The target is Immunity protein 50 from Paenibacillus.

Target sequence: MNFIRNFQLISEKISTPIREIDFKFVSSIRYYIDYNKHYDEVSFLEVGYVLEPALEKQRYQVLLGFSEVTLLNLSGFGGSFNQLVGFKINDMKDRNWEANQRYHVHDYENDVMSFYCKTIEVLSIKTIS

Starting nanobody, numbered sequentially along the chain: QVQLVESGGGLVQAGGSLRLSCAASGRTYTIRGMGWFRQAQGKEREFVATIRFFLSITYYTNSVKGRFTISRDDATNTVYLQMNSLKPEDTAIYYCAAPLDPTLRLYDRPSRYDYWGQGTQVTVSS

All structures and binding changes here are computed predictions, not measurements.

## Candidate 1: R52Q

Against the target, the R52Q variant is predicted to perform far worse than the template, initially the starting nanobody. The binder's Arg52, in CDR2, forms a salt bridge with the target's Asp34, hydrogen-bonds to the Tyr35 backbone and rests against Phe44. With glutamine, no reliable complex emerges, probably because this shorter, neutral side chain cannot replace the charge pairing.

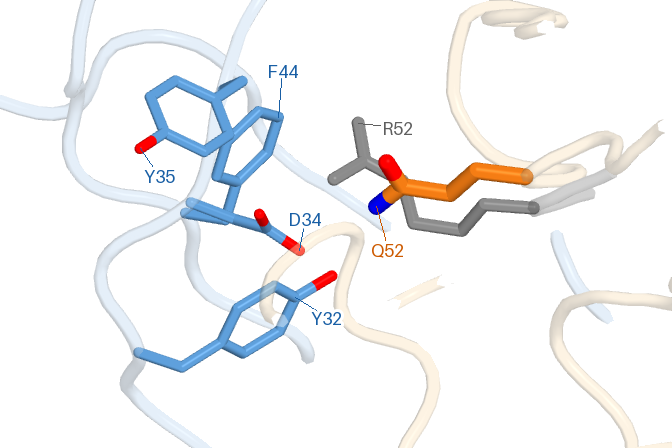
R52Q near the target's Asp34, Tyr35 and Phe44, with the old side chain gray, the new one orange and target residues blue. Here and below, any dashes link polar atoms that lie close in one sampled model; the discussion ignores those that don't recur across predictions.

## Candidate 2: Y29F, F54L, L104G

With Y29F, F54L and L104G, predicted binding holds about steady, and the template stays. In CDR1, Phe29 keeps tyrosine's contact with the target's Lys126 and adds Gln61, Leu63, Ser124 and Ile125. In CDR2, Leu54 retains the target's Phe44, Gly65, Glu121 and Leu123, losing Phe66 and Ser67 but reaching Glu46. In CDR3, Gly104 keeps a backbone hydrogen bond to the target's Asp34 but gives up Tyr35, which the binder's Arg105 now engages. Gains and losses may cancel.

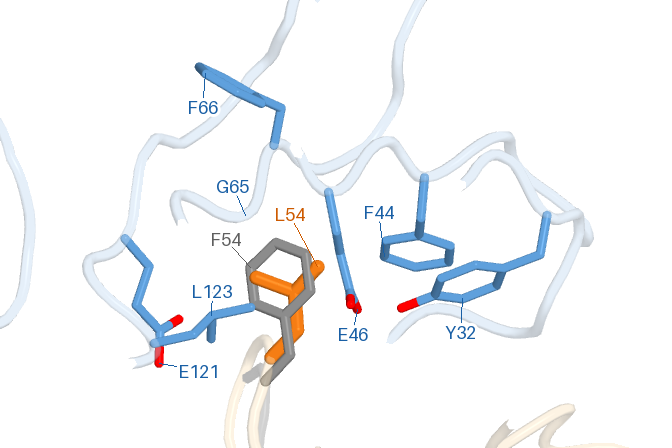
F54L with target residues including Phe44, Glu46, Gly65 and Leu123.

## Candidate 3: I57V

I57V, in CDR2, is expected to raise affinity and is carried into the template. Isoleucine touches the target's Lys37, while valine also reaches Asn36 and Tyr39, and the binder's Leu55 gains Asn36. The smaller side chain plausibly lets CDR2 settle closer to this stretch of the target.

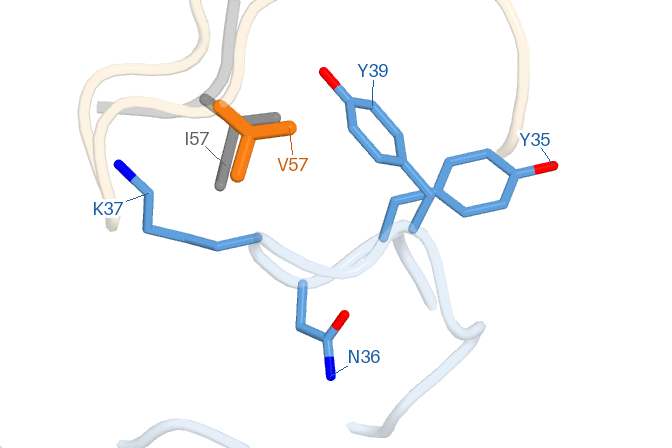
I57V beside the target's Asn36, Lys37 and Tyr39.

## Candidate 4: F54I

Carrying F54I, the binder is modelled as binding far more loosely, and the template is unchanged. Its Phe54 covers a strand surface made of the target's Phe44, Gly65, Phe66, Ser67, Glu121 and Leu123. Isoleucine yields no dependable placement on the target. Although hydrophobic, it branches close to the backbone and probably cannot lie across the space over Gly65 as a flat ring does.

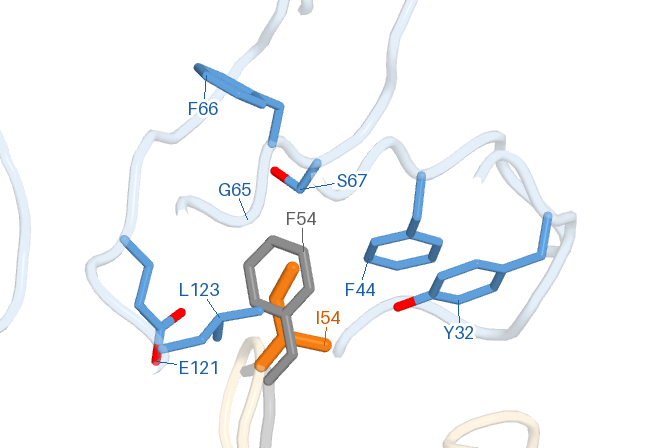
F54I with the target's Phe44, Gly65, Phe66 and Leu123.

## Candidate 5: G33A, L55G, P110E

Introduced together, G33A, L55G and P110E are a predicted setback for binding and are dropped. Positions 33 in CDR1 and 110 in CDR3 make no lasting target contact before or after. In CDR2, Leu55 lies against the target's Asn36, Phe44 and Ser67, whereas Gly55 offers only a backbone hydrogen bond to Glu121. Elsewhere, the binder's Tyr29 loses Lys126, while its Asp74 and Thr103 gain Asn6 and Asp34, respectively. Removing the leucine is a plausible cause, but it is not isolated.

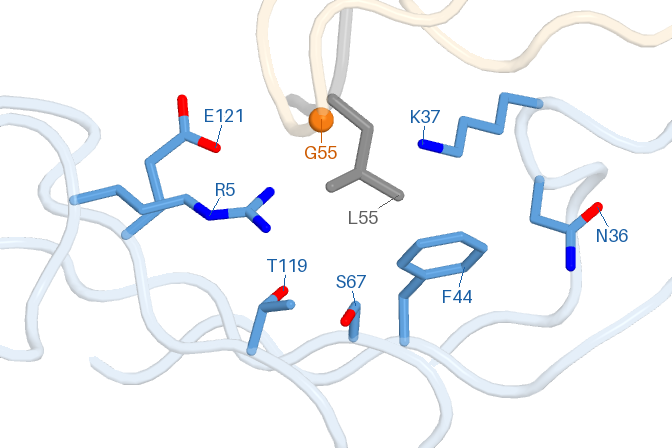
L55G near the target's Asn36, Phe44, Ser67 and Glu121.

## Candidate 6: F54Q

Judged against the template, F54Q confers greatly diminished predicted binding and is not kept. Glutamine hydrogen-bonds to the target's Tyr32 and still meets Phe44, Gly65 and Leu123, but loses Phe66, Ser67 and Glu121. The binder's Val57 also loses Asn36. A polar amide seems a poor exchange for a ring on this partly hydrophobic surface.

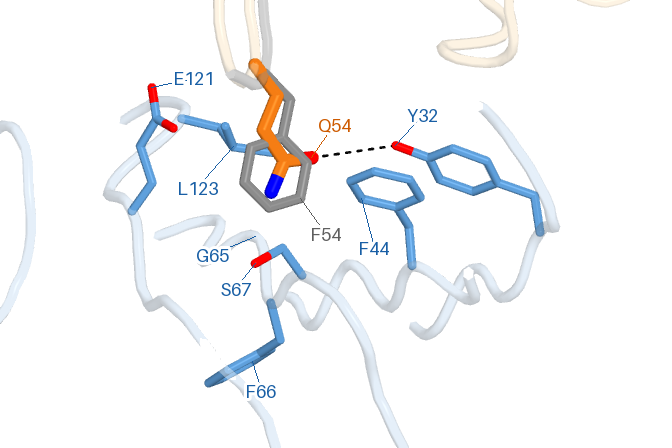
F54Q with the target's Tyr32, Phe44, Gly65 and Leu123.

## Candidate 7: F54M

The F54M variant is predicted to perform worse than the template, which stays. Methionine touches the same target residues as phenylalanine. Elsewhere, the binder's Asp101 loses its salt bridge with Arg30, while its Leu55 backbone and Asp74 gain hydrogen bonds to Glu121 and Asn6, respectively. The contacts do not clearly explain the decline, though a flexible chain may fit less snugly than a rigid ring.

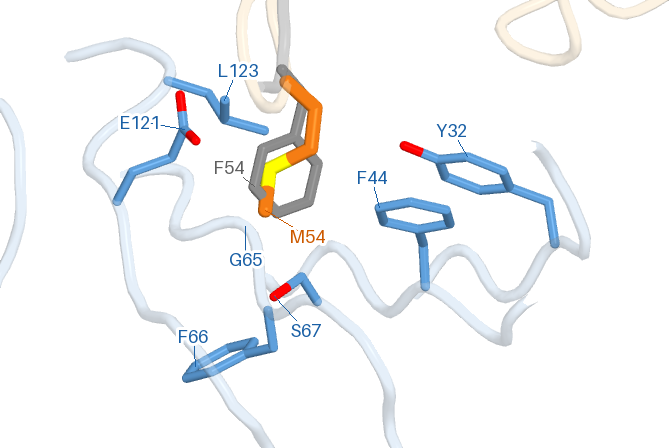
F54M with the target's Phe44, Gly65, Phe66, Ser67 and Leu123.

## Candidate 8: P102N

With P102N, in CDR3, computed binding stays about level, so proline remains. Proline only grazes the target's Arg30, whereas asparagine lies against Tyr32 and hydrogen-bonds to both Tyr32 and Glu46. These bonds may merely repay the cost of shedding water and losing proline's rigidity.

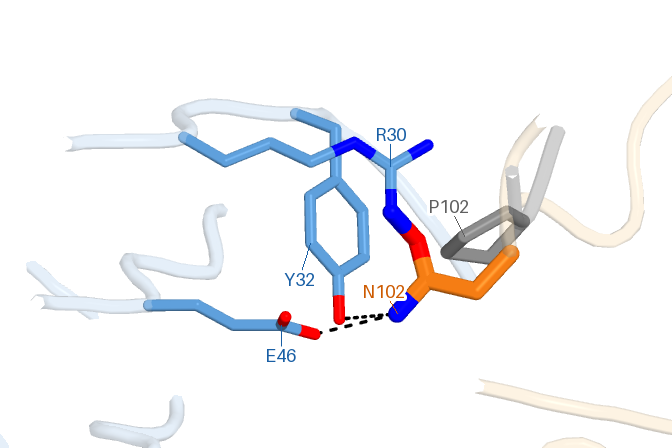
P102N near the target's Arg30, Tyr32 and Glu46.

## Candidate 9: L55T

L55T is expected to lower affinity sharply and is discarded. Leucine sits against the target's Asn36, Phe44 and Ser67, but with threonine the binder cannot be placed with confidence. Short, polar and branched near the backbone, threonine probably lacks the hydrophobic reach this site favors.

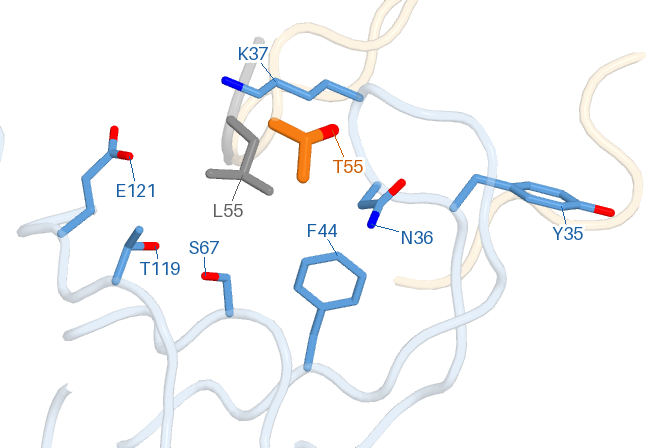
L55T near the target's Asn36, Phe44 and Ser67.

## Candidate 10: Y59F

With Y59F, in CDR2, the binder is predicted to bind more tightly, and this becomes the template. Tyrosine touches the target's Tyr39, while phenylalanine meets both Tyr35 and Tyr39. Removing the hydroxyl may let the ring settle more comfortably against these aromatic residues. The gain comes even though the binder's Asp101 loses its salt bridge with Arg30.

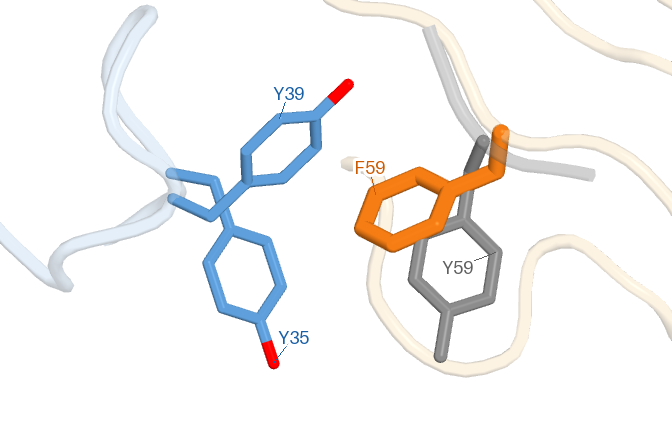
Y59F beside the target's Tyr35 and Tyr39.

## Candidate 11: V57P, F59M, L100I

Together, V57P, F59M and L100I are a large predicted setback and are not adopted. In the template's CDR2, Val57 lies along the target's Tyr35, Asn36, Lys37 and Tyr39, and Phe59 meets Tyr35 and Tyr39. Leu100, in CDR3, just brushes the target's Arg30. The candidate gives no trustworthy complex. Proline could distort CDR2, but this combination cannot single out a cause.

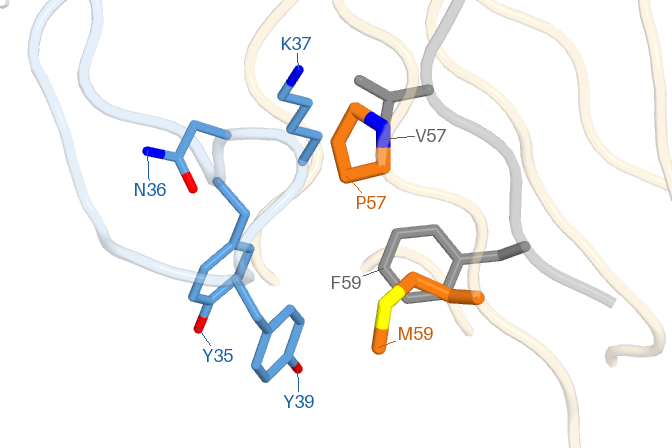
V57P and F59M with the target's Tyr35, Asn36, Lys37 and Tyr39.

## Candidate 12: L55F, L100Y, L104F

Relative to the template, L55F, L100Y and L104F confer much weaker predicted binding and are dropped. Leu55 fits against the target's Asn36, Phe44 and Ser67, Leu100 is peripheral, and Leu104 contacts the target's Asp34 and Tyr35. With aromatic rings replacing these leucines, the binder's position becomes uncertain. Crowding is plausible, though its location is unresolved.

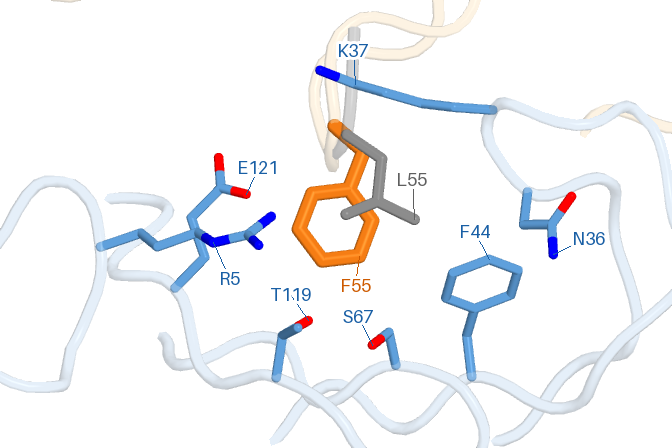
L55F near the target's Asn36, Lys37, Phe44 and Ser67.

## Candidate 13: F54L, F59Y, L106T

The variant with F54L, F59Y and L106T is predicted to perform worse, leaving the template in place. Leu54 loses the target's Phe66 and Ser67, and Tyr59 has no steady hold on Tyr35 or Tyr39. Position 106, in CDR3, lacks stable contact either way. The binder's Thr103 loses Tyr32, while its Leu55 and Asp74 gain hydrogen bonds. Reversing the favorable Y59F likely contributes, and leucine's share is unclear, since it also appears in the neutral candidate 2.

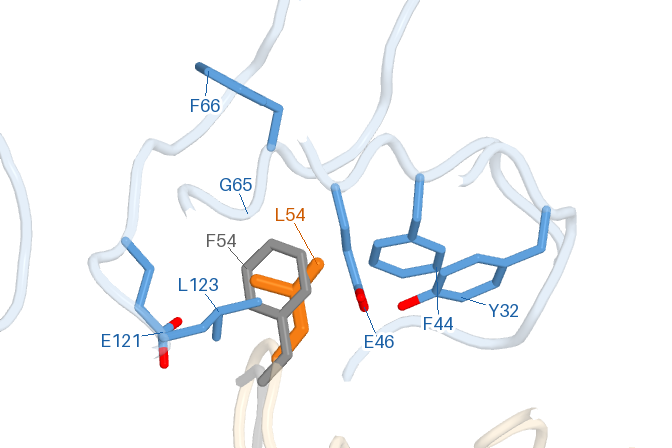
F54L with the target's Phe44, Gly65, Phe66 and Leu123.

## Candidate 14: P99A, L106G, R112K

With P99A, L106G and R112K, all in CDR3, predicted binding improves, and the set enters the template. None of these positions steadily touches the target before or after, and the binder's Arg32 loses contact with the target's Leu63. Contacts therefore do not explain the gain. A change in loop shape or flexibility is possible, but no individual mutation can be credited.

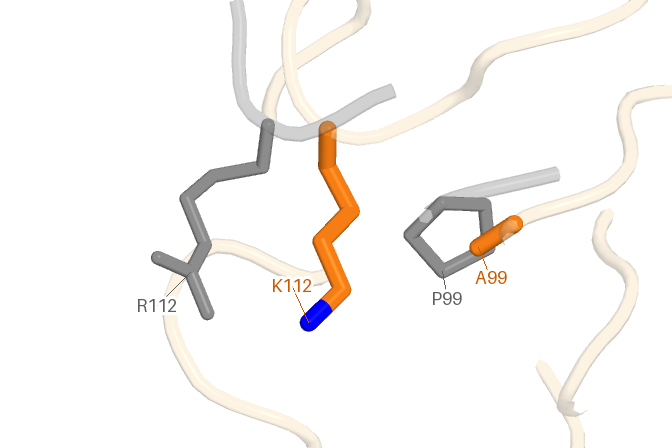
P99A and R112K, with no target residue close enough to be drawn.

## Candidate 15: Y29E

Y29E, in CDR1, is expected to leave affinity roughly intact and is not retained. Tyrosine rests against the target's Lys126, while glutamate only skims Ser124 and Lys126, forming no salt bridge despite the complementary charge. This position probably contributes little.

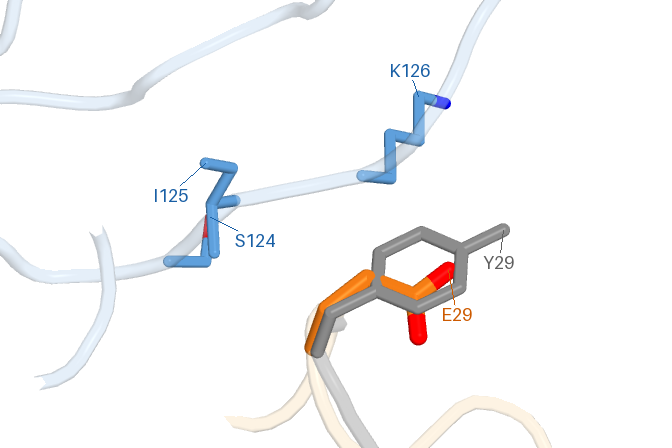
Y29E near the target's Ser124, Ile125 and Lys126.

## Candidate 16: F59M

With F59M, the binder is modelled as binding about as well as the template, so phenylalanine stays. Methionine preserves the contacts with the target's Tyr35 and Tyr39, suggesting that a nonpolar side chain suffices without a ring. This also points toward V57P or L100I in candidate 11, although the template differs.

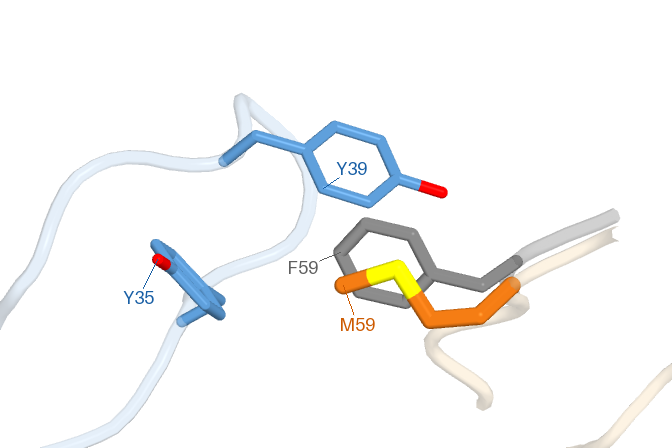
F59M beside the target's Tyr35 and Tyr39.

## The best design

Candidate 14 is best overall, carrying I57V, Y59F, P99A, L106G and R112K. Its interface is confidently modelled, and its predicted binding is far better than the starting nanobody's.

Final sequence: QVQLVESGGGLVQAGGSLRLSCAASGRTYTIRGMGWFRQAQGKEREFVATIRFFLSVTFYTNSVKGRFTISRDDATNTVYLQMNSLKPEDTAIYYCAAALDPTLRGYDRPSKYDYWGQGTQVTVSS

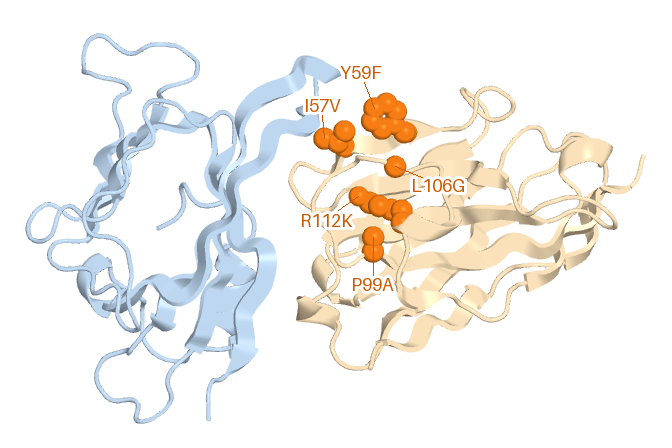
The final complex, with the target pale blue, the binder pale orange and side chains that differ from the start shown as orange spheres.

## What this target wants

The predictions favor an interface carried by CDR2. They favor arginine at binder position 52, paired with the target's Asp34, and phenylalanine at 54, spread over Phe44, Gly65 and Leu123. Leucine suits 55, against the target's Asn36 and Phe44. Along the target's Tyr35 and Tyr39, they prefer valine to isoleucine at 57, and a nonpolar phenylalanine or methionine at 59.

The binder's Thr58 and Leu104 add backbone hydrogen bonds to the target's Tyr39 and Asp34, respectively. Positions 29 and 102 appear tolerant, and the binder's Asp101 seems not to need its salt bridge with Arg30. The CDR3 combination of Ala99, Gly106 and Lys112 is favored as a set.

The predictions argue against glutamine at 52, isoleucine, glutamine or methionine at 54, and threonine at 55. Proline at 57, glycine at 55 and added aromatic bulk at 55, 100 or 104 are suspect, though seen only in combinations.